# Substitutions in a minibinder against Pcc1

The target is the Pcc1 subunit of the KEOPS complex: MFSHGATLEFDYESDARARLIAESVTREIGEIDDDRSRTTISRSDRTVRIEIEARDVIALRAALNTWFTLVDVAEETATAGSRFV

The starting 64-residue minibinder is: MIRISVNGPSSREGIEIAKSVFKALGVKDKRERMKIAEQLLGEYIENMPPEDRKLLKEIIESDD

Computed backbone of the complex, before any changes:
């Protein structure tokens, strides 16, 4: 039973960019979800929404740090791809 | 732009999360930190114990 939660919403400048970010981070759920936390990722228009449930504050902080890192990587990858069309 | 909210943490735990968020996102501007803290903590700030409110203010105004 998870007693702690967080909702992250990231706004992007286009639907296409939001879709790329959402697809990238969604691949990581199977690597991150465990007994300590579970994550749901969705996208609406230009917004990527990451919903985290965690058993305690330690797990929640760990999950947040992980997802911020993964979003950063996804954003860097999406930017690099657009440069080399 | 990012919007963050949390549910379940105590006010002290929420402050520690806010500090982690500022570091992870590289937010250094006091006004931007305050906006994120308000989104993250919601009404916790208005009912926060004085000692926790002081700690939050210190973290928001930190040069770290």
């Amino acid at each position: 039973m998870f007693s702690h939660g967080a909702t992250l919403e990231f706004d992007y400048e286009s639907d296409a960019r939001a879709r790329l970010i959402a697809e990238s981070v969604t691949r990581e759920i199977g690597e991150i979800d465990d007994d300590r936390s579970r994550t749901t990722i969705s996208r609406s228009d230009r917004t990527v929404r990451i919903e985290i449930e965690a058993r305690d504050v330690i797990a929640l902080r760990a999950a947040l740090n992980t997802w911020f890192t993964l979003v950063d990587v996804a954003e860097e990858t999406a930017t690099a791809g657009s440069r080399f069309v | 732009m990012i919007r963050i909210s949390v549910n379940g943490p105590s006010s002290r735990e929420g402050i520690e999360i806010a500090k982690s968020v500022f570091k992870a996102l590289g937010v250094k501007d006091k006004r931007e930190r305050m906006k994120i803290a308000e989104q993250l903590l919601g009404e916790y700030i208005e009912n926060m114990p004085p000692e926790d409110r002081k700690l939050l203010k210190e973290i928001i105004e930190s040069d770290d």

The site combines a target strand, which pairs with the binder's first strand, and a helix carrying target V57, R61 and F68, which faces the binder's first helix. All structures and outcomes here are computational estimates, and none has been measured. Each variant is made from the best binder so far, called the parent.

## N7L, I17Y, L25E

Q: What follows from N to L at position 7, I to Y at 17 and L to E at 25?

A: A large predicted loss, with no reliable bound model. Binder I17 and L25 originally rest against the target helix, so added bulk or charge may fit poorly there.

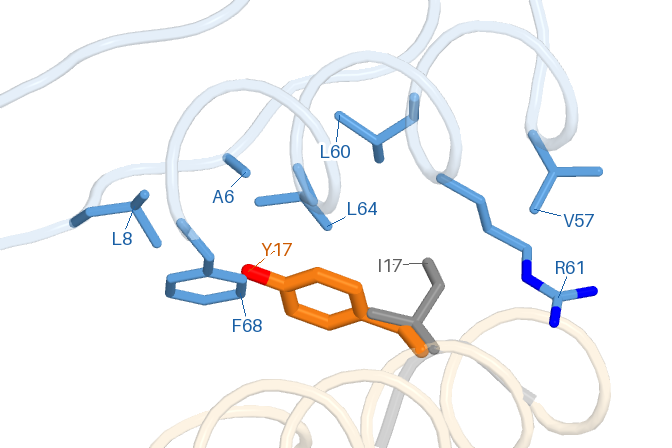
I17Y overlaid on the parent's pose near target V57, R61 and F68, with the old side chain gray, the new orange and target residues blue. Each close-up shows one of several predicted models, with close polar atoms joined by dashes; some don't hold up in repeat predictions, and the text doesn't count them.

## M1G, I2L

Q: How about M to G at position 1 with I to L at 2?

A: Predicted binding is improved, making this the parent. Binder G1 keeps the backbone hydrogen bond to target D11, and L2 still meets target F10 and F68, so the contacts leave the gain unexplained.

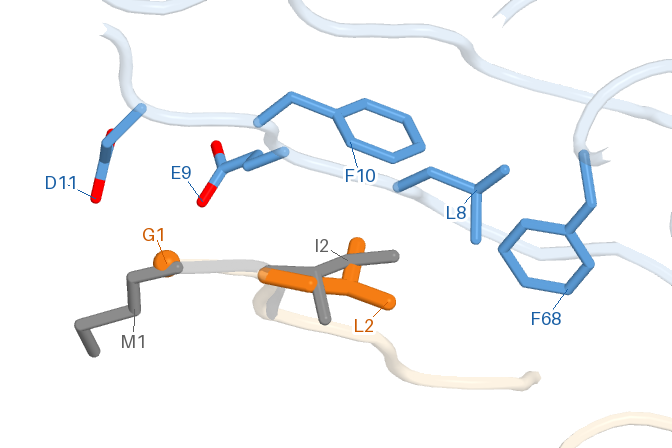
M1G and I2L beside target F10, D11 and F68.

## N7S, P9L, S20A

Q: What about N to S at position 7, P to L at 9 and S to A at 20?

A: This variant is superior by the score and becomes the parent. Binder L9 and I17 now reach target L60, A20 packs against target R61 in place of a hydrogen bond, and S7 keeps the strand pairing. Extra nonpolar packing may explain the joint gain.

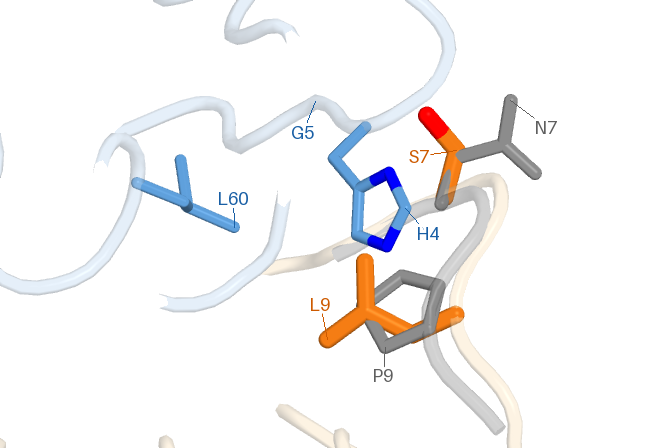
N7S and P9L near target H4, G5 and L60.

## S5Y

Q: Does S to Y at position 5 matter?

A: Predicted binding is essentially unchanged, and the parent stays. Tyrosine keeps the backbone bond to target T7 and adds packing there, without evident benefit.

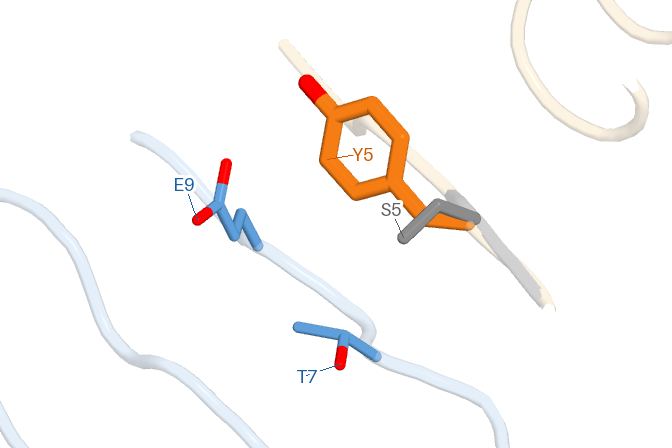
S5Y beside target T7 and E9.

## S7E

Q: And S to E at position 7?

A: It scores about level and is not kept. Either residue bonds to target G5 through the backbone, which needs no particular side chain.

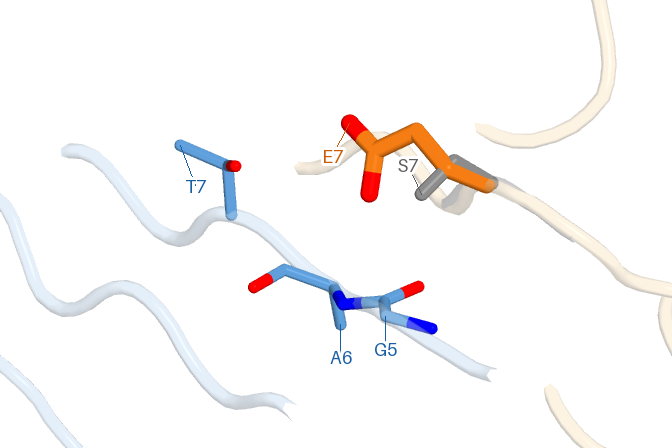
S7E opposite target G5, A6 and T7.

## R3E, V21I, L25D

Q: What comes of R to E at position 3, V to I at 21 and L to D at 25?

A: The variant is far inferior by the score, and its placement is uncertain. In the parent, R3 forms salt bridges with target E9 and D11, while V21 and L25 touch target F68. Charge repulsion and lost hydrophobic contact are both plausible causes.

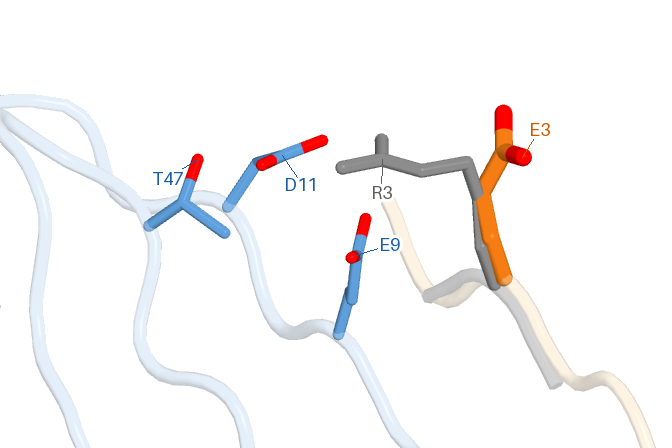
R3E near target E9, D11 and T47.

## I4T, E38G

Q: How does I to T at position 4 fare with E to G at 38?

A: The prediction hardly moves, so the parent stands. Threonine, branched like isoleucine, still sits against target L8, and binder position 38 makes no lasting target contact.

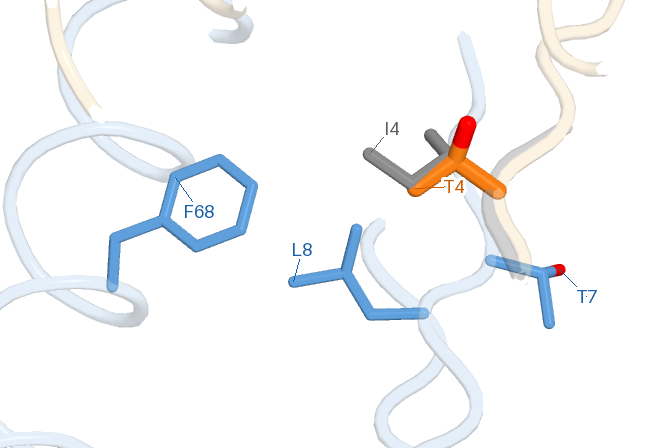
I4T among target T7, L8 and F68.

## G1Y

Q: What does G to Y at position 1 do?

A: It is expected to hurt. The backbone bond to target D11 persists, so the contacts offer no explanation.

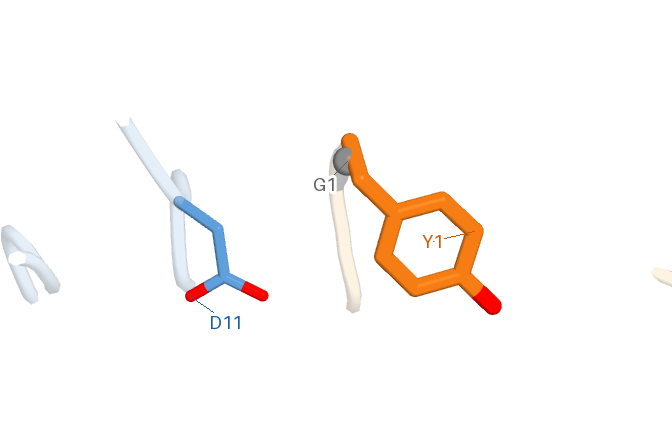
G1Y beside target D11.

## L9R, E13M, E16Q

Q: What happens with L to R at position 9, E to M at 13 and E to Q at 16?

A: Predicted binding is sharply reduced, and no dependable complex emerges. The parent has L9 against target H4 and L60, E13 hydrogen-bonded to target H4, and E16 salt-bridged to target R61. Each substitution changes the chemistry involved, so any could contribute.

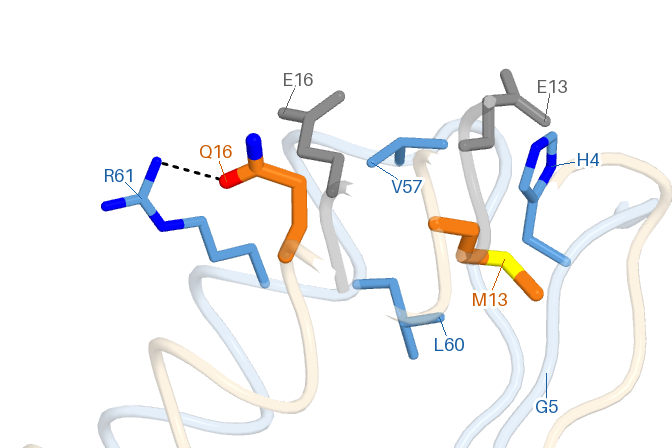
E13M and E16Q near target H4, V57 and R61.

## L40M

Q: Does L to M at position 40 make a difference?

A: Yes, a predicted gain, and it is carried forward. Neither residue, in the binder's second helix, steadily touches the target, so the cause is unclear.

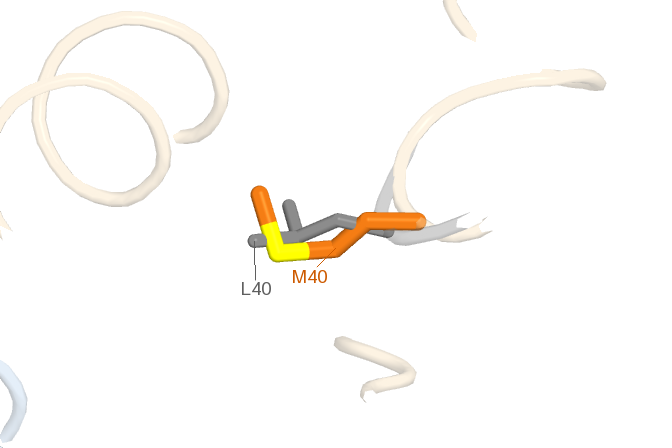
L40M, with no target residue near enough to draw.

## G1M, S5T, S7E

Q: How about G to M at position 1, S to T at 5 and S to E at 7?

A: The modelled interaction gets weaker, although backbone bonds to target D11, T7 and G5 survive. The earlier tyrosine result casts suspicion on losing binder G1, but this variant does not isolate it.

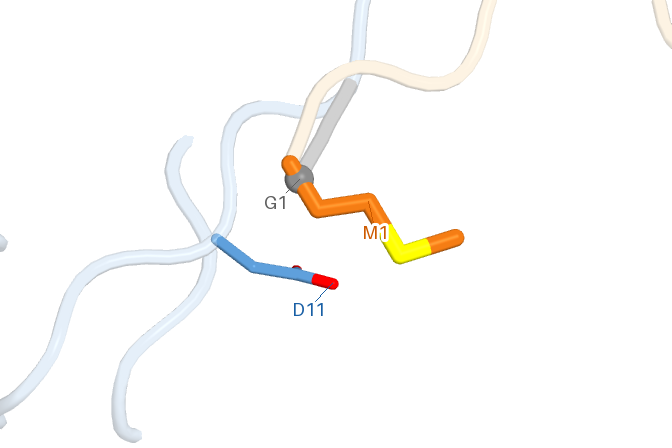
G1M next to target D11.

## D63N

Q: And D to N at position 63?

A: There is no clear predicted gain or loss, and the parent remains. This loop position near the binder's end has no stable target contact either way.

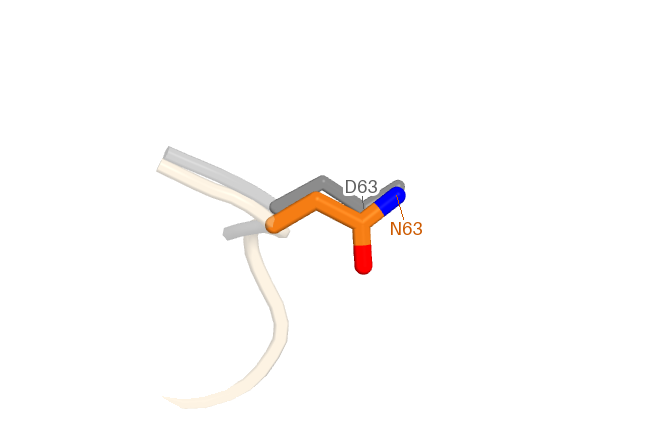
D63N, with no target residue in drawing range.

## R3V, S5Y, L25F

Q: Where do R to V at position 3, S to Y at 5 and L to F at 25 lead?

A: To a large predicted loss. Binder V3 keeps the backbone pairing but gives up the salt bridges to target E9 and D11, a likely cost. Binder Y5 is neutral alone in an earlier parent; F25 still contacts target F68, though its bulk could contribute.

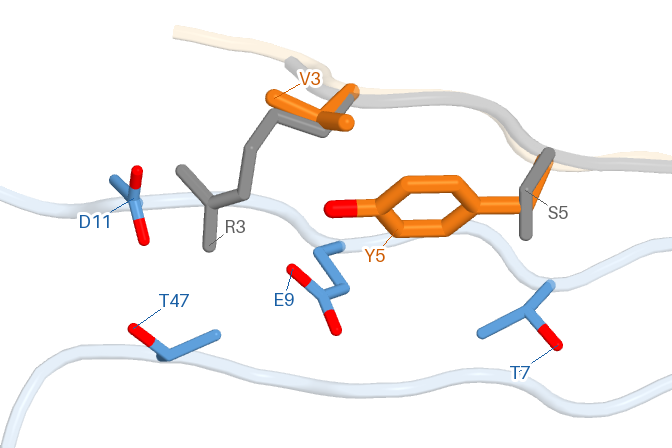
R3V and S5Y across from target T7, E9 and D11.

## S7R, I15V, I59V

Q: What of S to R at position 7 with I to V at both 15 and 59?

A: The modelled interaction gets stronger, and all three enter the parent. Binder R7 keeps its backbone bond and adds packing on target G5, a hydrogen bond to target T7 and a salt bridge to target E53. Neither valine steadily meets the target, so arginine is the likeliest, though unproven, contributor.

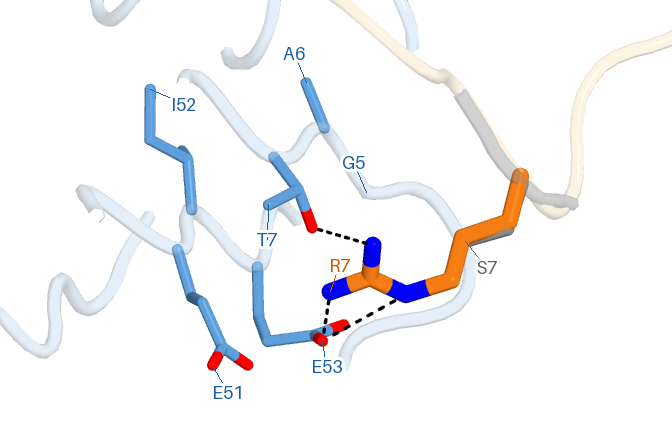
S7R near target G5, T7 and E53.

## L2N, I4H, L25A

Q: What follows from L to N at position 2, I to H at 4 and L to A at 25?

A: Predicted binding is greatly reduced, with no trustworthy bound arrangement. The original side chains cover target F10, L8 and F68 respectively, and polar or smaller replacements probably match that oily surface poorly.

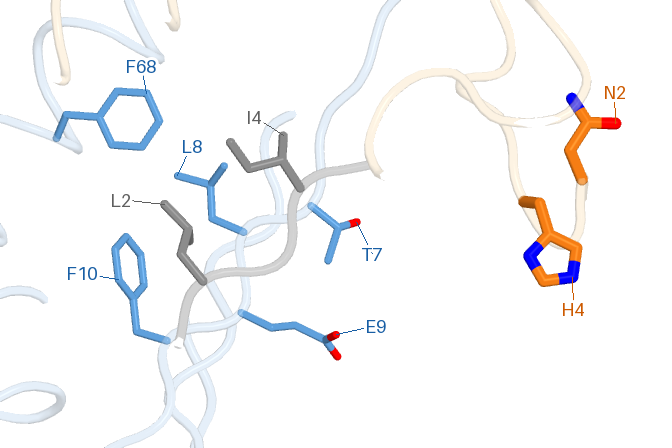
L2N and I4H overlaid on the parent's pose near target L8, F10 and F68.

## G8F, L9I, L25M

Q: How do G to F at position 8, L to I at 9 and L to M at 25 fare?

A: Together they are expected to hurt considerably. Binder I9 touches target S3 and H4 but misses L60, while F8 only grazes the target and M25 stays on target F68. Binder I17 also loses target R61 and L64, suggesting looser packing between the helices.

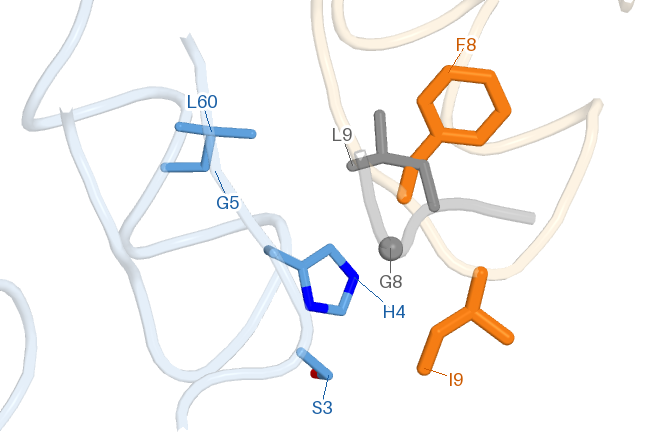
G8F and L9I near target S3, H4 and L60.

## L9I, E13D, A24K

Q: What about L to I at position 9, E to D at 13 and A to K at 24?

A: The variant is far inferior by the score. Binder K24 gains hydrogen bonds to target N65 and T69, but I9 again misses target L60, and the shorter D13 loses target H4. Those losses may dominate, or lysine may itself be costly.

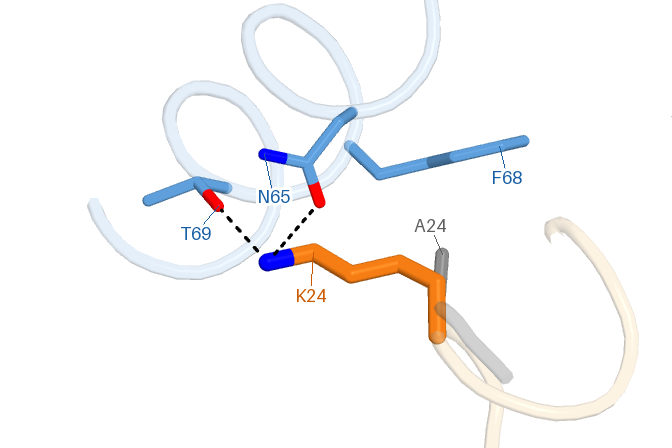
A24K beside target N65, F68 and T69.

## G1M, R7S, V27I

Q: What results from G to M at position 1, R to S at 7 and V to I at 27?

A: A predicted loss. Binder S7 lacks arginine's links to target T7 and E53, a plausible cause, although replacing binder G1 may also matter. Binder position 27 still makes no steady target contact.

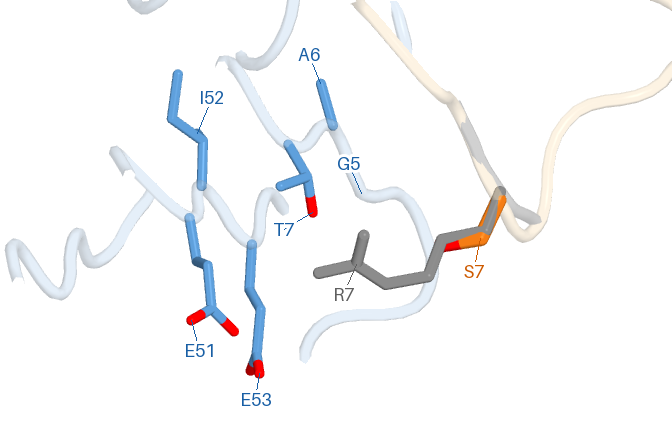
R7S near target G5, T7 and E53.

## S5Q, G8A, L9A

Q: How about S to Q at position 5, G to A at 8 and L to A at 9?

A: The modelled interaction gets much weaker. Binder Q5 keeps its backbone bond, but both alanines merely brush target H4. Position 9 loses target L60 and binder I17 loses target L64, again suggesting that leucine's reach matters.

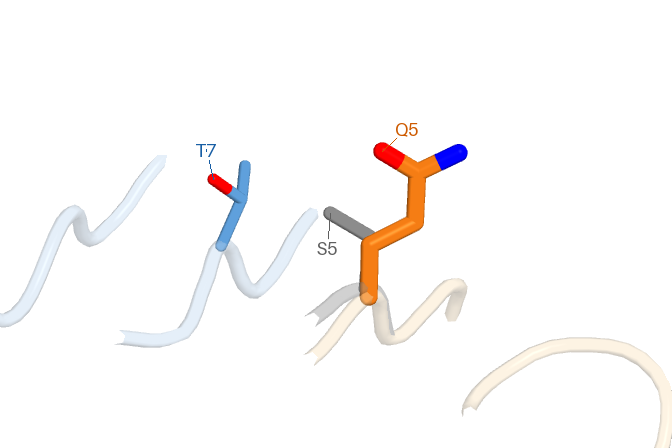
S5Q opposite target T7.

## What the target wants

The best design, far superior to the start by the score, carries G1, L2, R7, L9, V15, A20, M40 and V59: GLRISVRGLSSREGVEIAKAVFKALGVKDKRERMKIAEQMLGEYIENMPPEDRKLLKEVIESDD

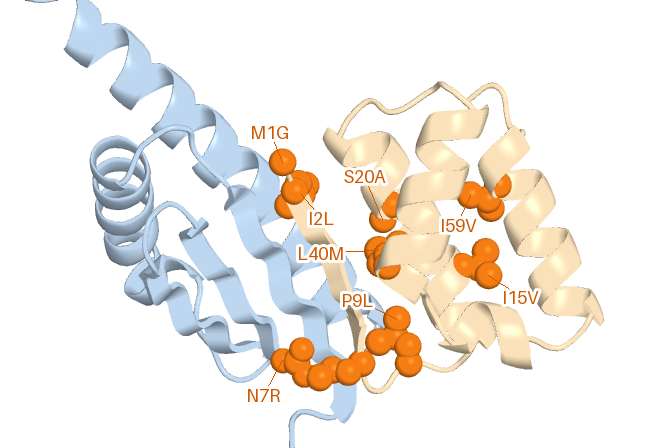
The whole final complex, with the target pale blue, the binder pale orange and side chains that differ from the start as orange spheres.

The predictions favor a binder strand whose positions 1, 3, 5 and 7 pair with the backbone of target D11, E9, T7 and G5. Glycine is preferred at 1, and arginines at 3 and 7 complement the target's acidic E9, D11 and E53.

They also favor nonpolar packing: binder L2 on target F10, I4 on target L8 (threonine is tolerated), L9 on target H4 and L60, I17 and the small A20 along the target helix, and A24 and L25 on target F68. Binder E13 and E16 add polar links to target H4 and R61.

The changes to avoid are removing the positive charge at binder position 3 and replacing leucine at 9 or 25, even conservatively. Every such variant brings a large predicted loss, though always alongside other substitutions.